# Designing a nanobody against a HicB-like antitoxin

The target is a bacterial protein containing a HicB-like antitoxin domain.

Target sequence: MNAIYKLPLILEPQPEGGYTITCPLLPNLITEADTLEEVIPNVSDALQALIEAYQDLNQPLPAVLMPI

Starting nanobody, numbered sequentially along the chain: QVQLVESGGGSVQAGGSLRLSCAASGNFSSLTAVGWFRQGPGKEREGVASIFRLTGSEYYTDSVKGRFTISQDNAKNTIYLQMNSLKPEDTAMYFCAGLVLYVGRTYRAYPKMYWGRGTQVTVSS

Backbone model:
Amino acid sequence: MNAIYKLPLILEPQPEGGYTITCPLLPNLITEADTLEEVIPNVSDALQALIEAYQDLNQPLPAVLMPI
Amino acid sequence: QVQLVESGGGSVQAGGSLRLSCAASGNFSSLTAVGWFRQGPGKEREGVASIFRLTGSEYYTDSVKGRFTISQDNAKNTIYLQMNSLKPEDTAMYFCAGLVLYVGRTYRAYPKMYWGRGTQVTVSS
């Protein structure tokens, strides 16, 4: 069964073009995108890497990422 | 690439305190998170405490909450673990760890861990 997450994203325009992307519910999720079309793929990719980082640090996932 | 060197280990009686230090060199600014792990006799290595450097988010395993404190001094590129109210079950080799989280606009993100050589902590009853 797939888990579905609803994550609010904050996009801040960069002076050089593109966006800095953060998530209030996941303060450690920080990434970037060149275009709006790249926001979702880049966030998904960074989220997967962050999940792996929590596992590598031997700490539990934040509650917002726990299934059910 | 980051190099990590622990110090401050030693022997102490139960109830005592020790402060571990981890000197980081190389590409220190690339570390996204730092932490301490330990491995006791006949046990698997376990995470003890960690901090995400940008946000300041801290984590402690349940057995050390209220007794251990992780901190950092960015001017000295050093990470600390203050260990108070030590118990015999805290006896272990303690390792400093650093995590770089590679995120980019056009490449796949991934984490990478760097490890120190460890420093021994022995708590006698």

All structures and binding effects described here come from computational prediction rather than measurement.

## The CDR loops

Problem: How do the binder changes A33M/L99Y/V103T, in CDR1 and CDR3, affect the starting design?

Solution: They are predicted to be very harmful, so the starting design remains the parent, meaning the best design so far. Binder L99 originally rests against target A53 and L57, where tyrosine may fit poorly. The variant cannot be placed reliably, leaving the cause uncertain.

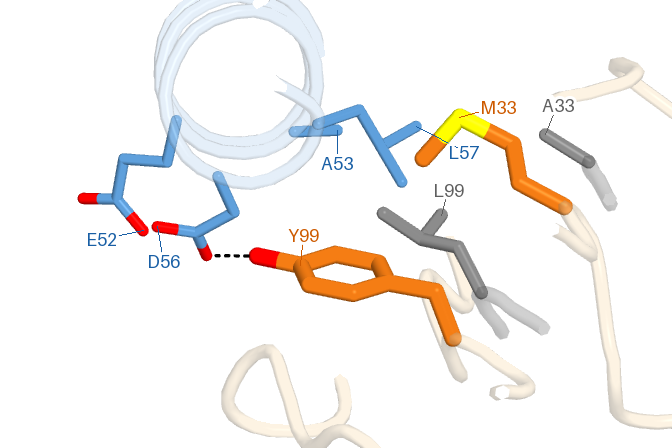
Binder L99Y/A33M near target A53 and L57, with old side chains gray, new ones orange and target residues blue. Here and below, any dashes link polar atoms that lie close in one sampled model; a bond that most other predictions lack is treated as absent in the text.

Problem: What follows from G56P/L101I/R105K, in CDR2 and CDR3?

Solution: This set is predicted to be helpful and becomes the parent. Binder I101 keeps target L50 and trades A49 for A53. Binder K105 retains a salt bridge to target D34 but loses arginine's other polar bonds. Binder P56 makes no lasting contact, though it may stiffen CDR2. No single change can be credited.

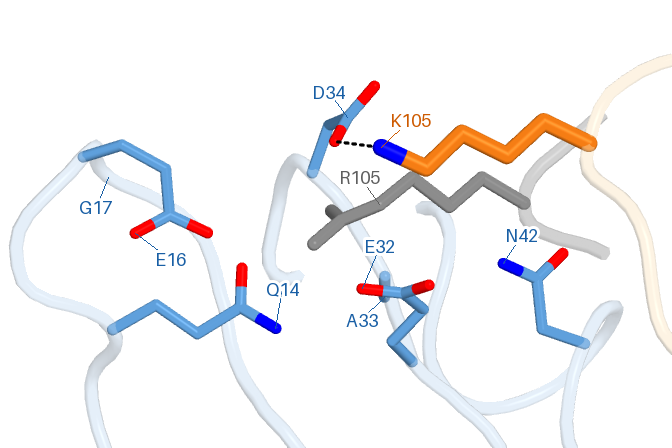
Binder R105K near target Q14, E32, D34 and N42.

Problem: How does L54P/A109S, in the same loops, compare with the parent?

Solution: Predicted to be advantageous, the pair is carried forward. Binder S109 keeps the backbone hydrogen bond to target D45 and adds another, as suits a hydroxyl beside a carboxylate. Binder P54 gives up leucine's contacts with target N28 and I30, but neighboring R53 gains a backbone hydrogen bond to N28, which may compensate.

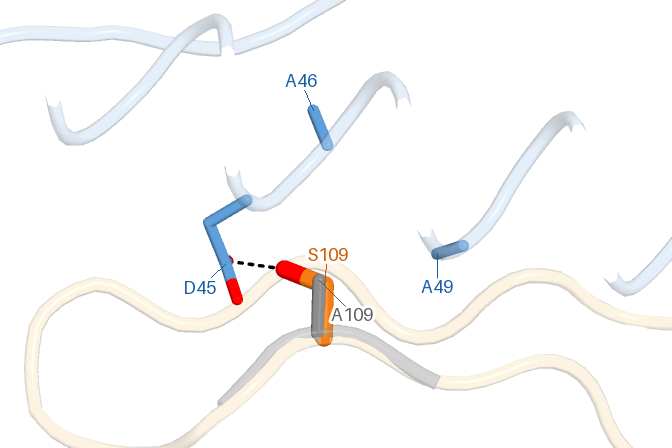
Binder A109S near target D45, A46 and A49.

Problem: What happens with F52W/Y59R in CDR2 plus V103A in CDR3?

Solution: The combination is predicted to be severely damaging. In the parent, F52 lies against target N28, Y54, L57 and Q59, Y59 against target Q59 and P60, and V103 against target T31. Disturbing all three may undermine the packing, but there is no dependable model of the variant complex.

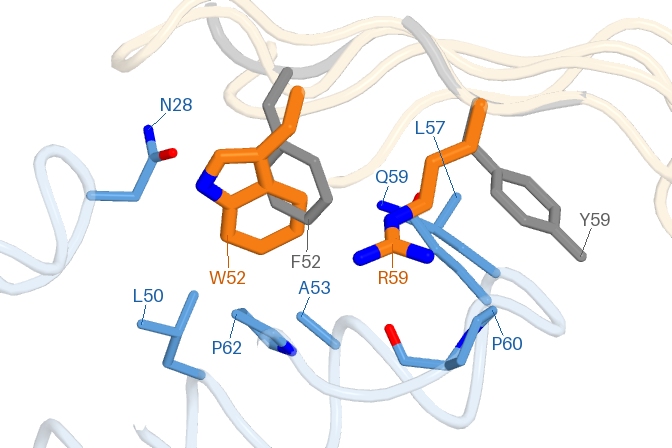
Binder F52W/Y59R, overlaid on the parent's pose, near target L57, Q59 and P60.

## The middle of CDR3

Problem: What does G104S/T106Y do within CDR3?

Solution: It is predicted to be helpful and gives the new parent. Binder T106 had no stable partner, whereas Y106 lies against target D34 and hydrogen-bonds to it, probably thanks to its longer reach. Binder K105 also gains packing with target D34 and a backbone hydrogen bond to N42. Binder S104 only grazes target D45, as glycine did, though it could influence loop shape.

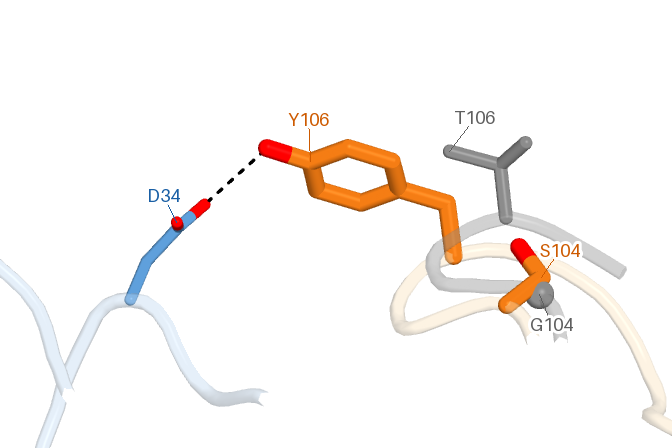
Binder T106Y/G104S near target D34.

Problem: How does V103Y/S104K fare in the same stretch?

Solution: These changes are predicted to be harmful. Binder Y103 exchanges target T31 for L29, I30, A46 and a hydrogen bond to the N28 backbone, while binder K104 hardly reaches the target. Packing is lost between binder Y106 and target D34, and between framework F37 and target N58, suggesting that local gains cost fit elsewhere.

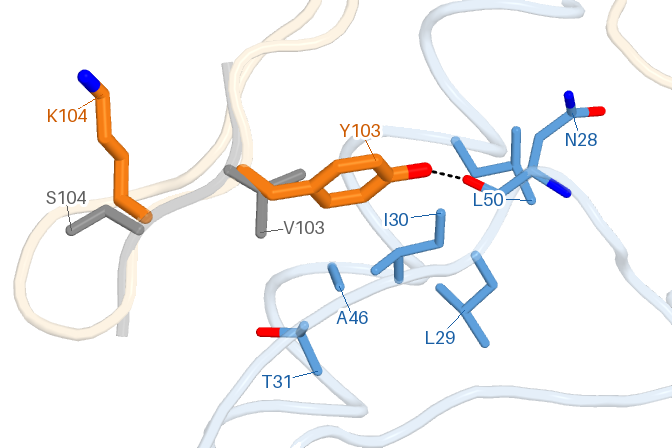
Binder V103Y/S104K near target N28, I30, T31 and A46.

## CDR2 and CDR3 along the helix and acidic patch

Problem: What is the effect of P54N/Y59L in CDR2 with P111H in CDR3?

Solution: The trio is predicted to be highly damaging. Binder H111 hydrogen-bonds to target D56 and binder N54 reaches target P27. However, H111 loses proline's contact with target A49, and binder L59 loses tyrosine's contact with target P60. The original packing may matter more than the added bond.

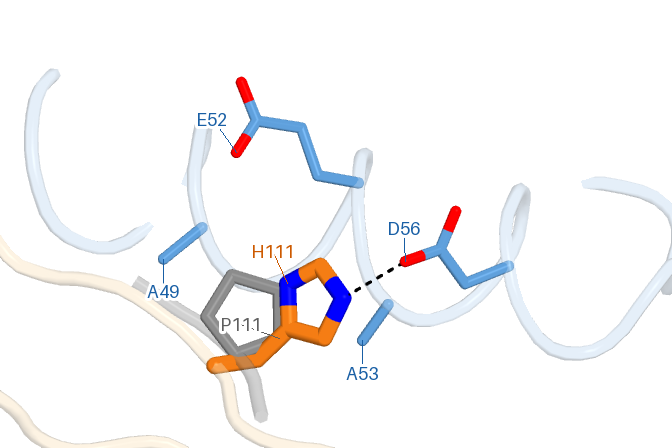
Binder P111H near target A49, E52, A53 and D56.

Problem: How does the parent respond to Y59D/I101P, in CDR2 and CDR3?

Solution: This pair is predicted to be very harmful, and no convincing bound arrangement emerges. Aspartate removes the ring that covered target Q59 and P60, while proline replaces the side chain against target L50 and A53. Lost nonpolar packing or a distorted loop could be responsible.

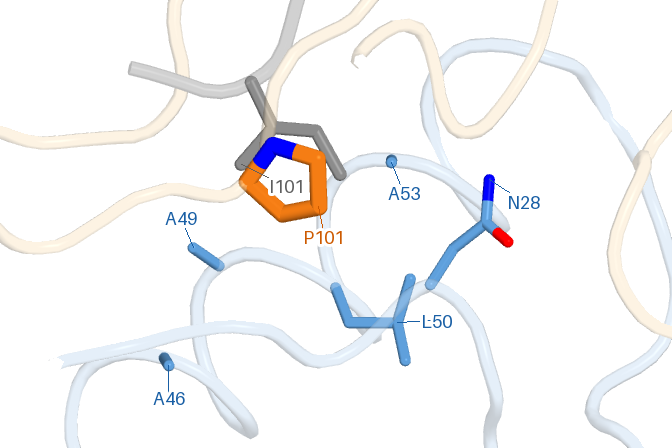
Binder I101P near target A49, L50 and A53.

Problem: What comes of S104I/Y106S in CDR3?

Solution: It is predicted to be strongly damaging. Binder I104 still only brushes target D45, and binder S106 seems too short to keep tyrosine's hold on target D34. Binder K105 also loses its salt bridge to target E32, so these neighbors may support each other.

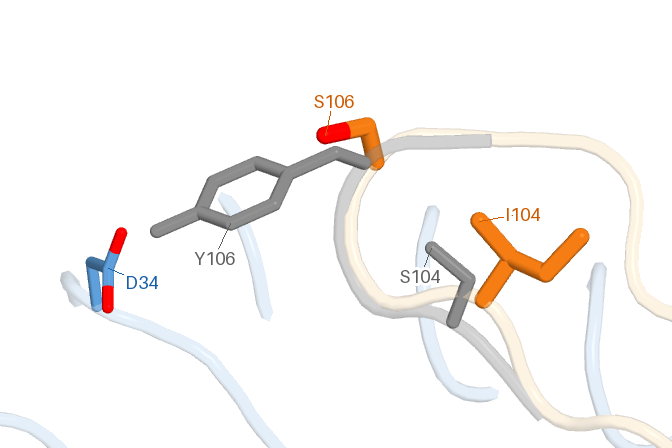
Binder Y106S/S104I near target D34.

Problem: How does F52W/L99I, in CDR2 and CDR3, compare?

Solution: The pair is predicted to be tolerated, with no clear gain, so the parent stays. Binder I99 preserves the contacts with target A53 and L57. Binder W52 adds target N28, L50 and a hydrogen bond to Q59. Losses elsewhere may offset this: binder K105 releases target N42, and binder R108 loses its salt bridge to target E52.

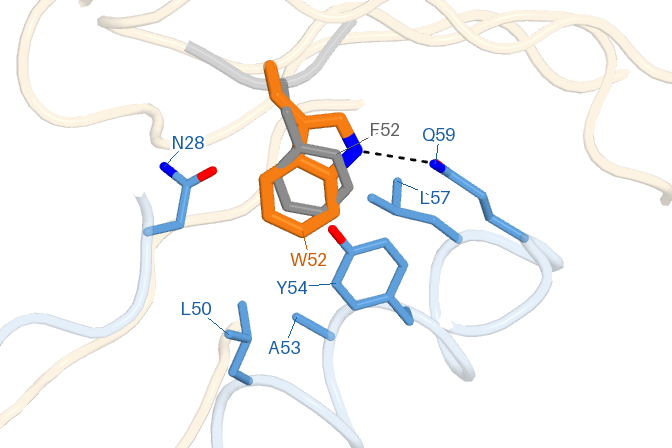
Binder F52W near target N28, L50, Y54, L57 and Q59.

Problem: What results from T55N/P111E, again in CDR2 and CDR3?

Solution: Together they are predicted to be harmful. Binder N55 settles against target P27, but binder E111 loses target A49 and brings a negative charge beside target E52 and D56. Repulsion plausibly contributes, and binder R108 no longer pairs with target E52.

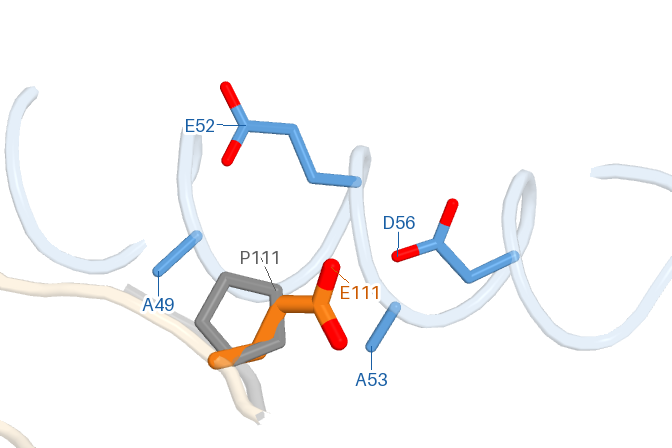
Binder P111E near target E52, A53 and D56.

Problem: How does Y59F in CDR2 fare with L99P/Y107R in CDR3?

Solution: The set is predicted to be severely damaging, leaving no trustworthy placement on the target. Proline at binder position 99 may bend the backbone and remove leucine's packing with target A53 and L57, but this trial does not separate the changes.

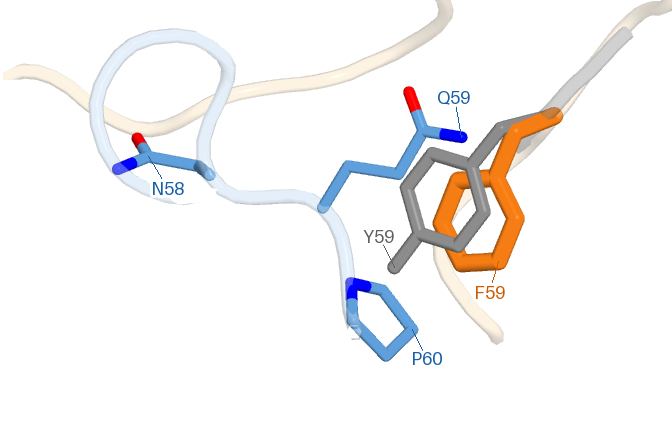
Binder Y59F, overlaid on the parent's pose, near target N58, Q59 and P60.

Problem: What does F52Y/K105R, in CDR2 and CDR3, do?

Solution: Although chemically conservative, it is predicted to be very harmful. Binder F52 sat against target Y54, L57 and Q59, where an added hydroxyl might be awkward, and binder K105 paired with target E32 and D34. Without a reliable variant complex, the contacts cannot settle the cause.

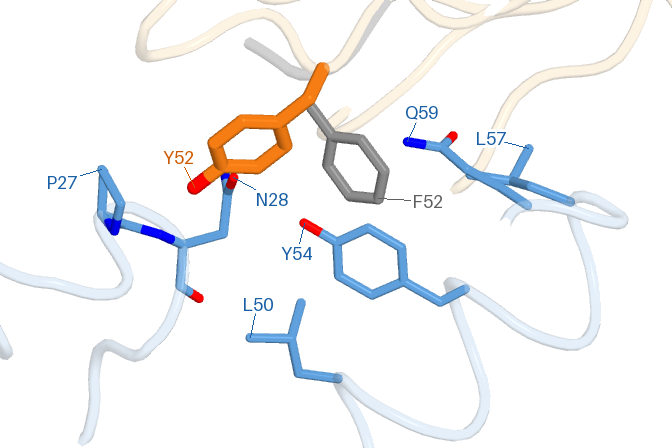
Binder F52Y, overlaid on the parent's pose, near target Y54, L57 and Q59.

Problem: What about Y59F/K105R, in the same loops?

Solution: This pairing is predicted to be harmful. Binder F59 keeps target Q59 and P60, while binder R105 keeps the salt bridges and adds a hydrogen bond to target Q14. Apart from framework F37 losing target N58, the contacts offer little explanation.

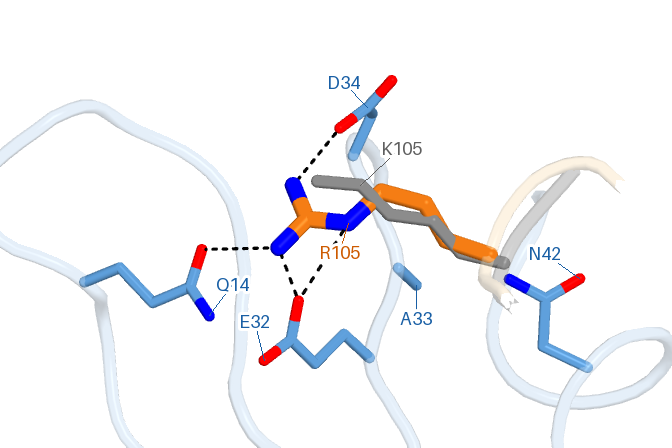
Binder K105R near target Q14, E32, D34 and N42.

## Around target N28

Problem: What follows from T32I/S50G/R53I, in CDR1 and CDR2?

Solution: These changes are predicted to be highly damaging, and the binding arrangement becomes uncertain. In the parent, T32 touches target N28, R53 forms a backbone hydrogen bond to it, and S50 hydrogen-bonds to target Q59. Glycine removes the serine hydroxyl, and isoleucines may suit this polar edge poorly.

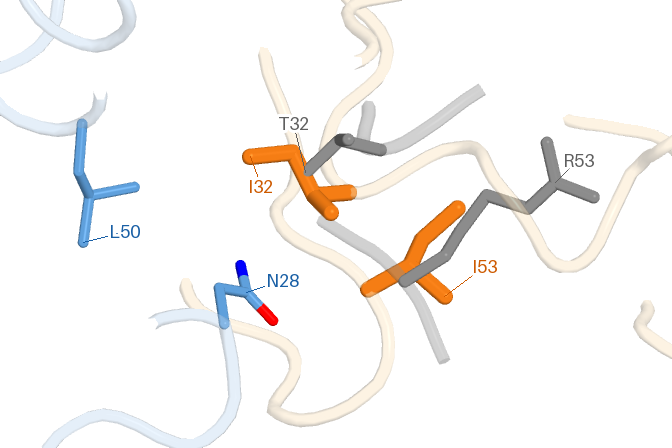
Binder T32I/R53I near target N28 and L50.

Problem: How does R53Q/V103Y/Y106R, in CDR2 and CDR3, fare?

Solution: The combination is predicted to be harmful. Binder Q53 preserves the backbone bond to target N28, and binder Y103 again reaches target N28, I30 and A46 as framework F37 loses target N58. Binder R106 scarcely meets target D34, suggesting that opposite charge alone does not replace tyrosine's fit.

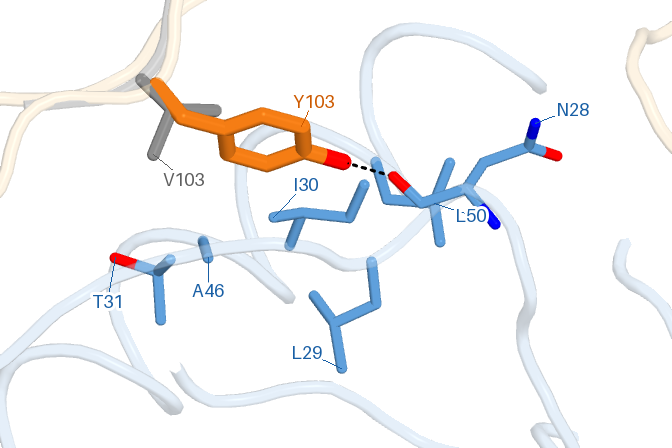
Binder V103Y near target N28, I30 and A46.

## The whole interface

The best design carries L54P/G56P/L101I/G104S/R105K/T106Y/A109S, a set predicted to be strongly advantageous over the start.

Its sequence: QVQLVESGGGSVQAGGSLRLSCAASGNFSSLTAVGWFRQGPGKEREGVASIFRPTPSEYYTDSVKGRFTISQDNAKNTIYLQMNSLKPEDTAMYFCAGLVIYVSKYYRSYPKMYWGRGTQVTVSS

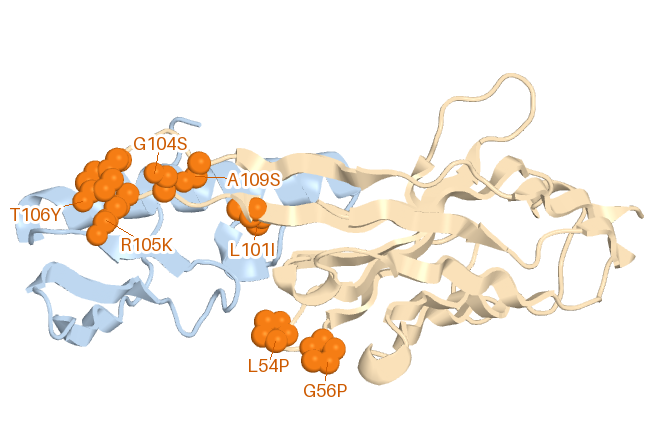
The final complex, with the target pale blue, the binder pale orange and side chains that differ from the start as orange spheres.

The predictions favor nonpolar binder side chains along the target helix from A49 to L57, supplied by F37, F52, L99, I101, P111 and M113. Just beyond it, they favor binder Y59 against target Q59 and P60, with binder S50 providing a hydrogen bond. The acidic surface appears to suit well-placed polar partners: binder K105 for target E32 and D34, Y106 for D34, R108 for E52 and S109 for D45.

Because changes came in groups, warnings about single positions are inferences. The predictions argue against proline at binder positions 99 and 101, negative charge at 111, tyrosine at 103, replacing Y59 or Y106, and stripping polar groups from around target N28 and Q59. They favor adding contacts while keeping the helix packing in place.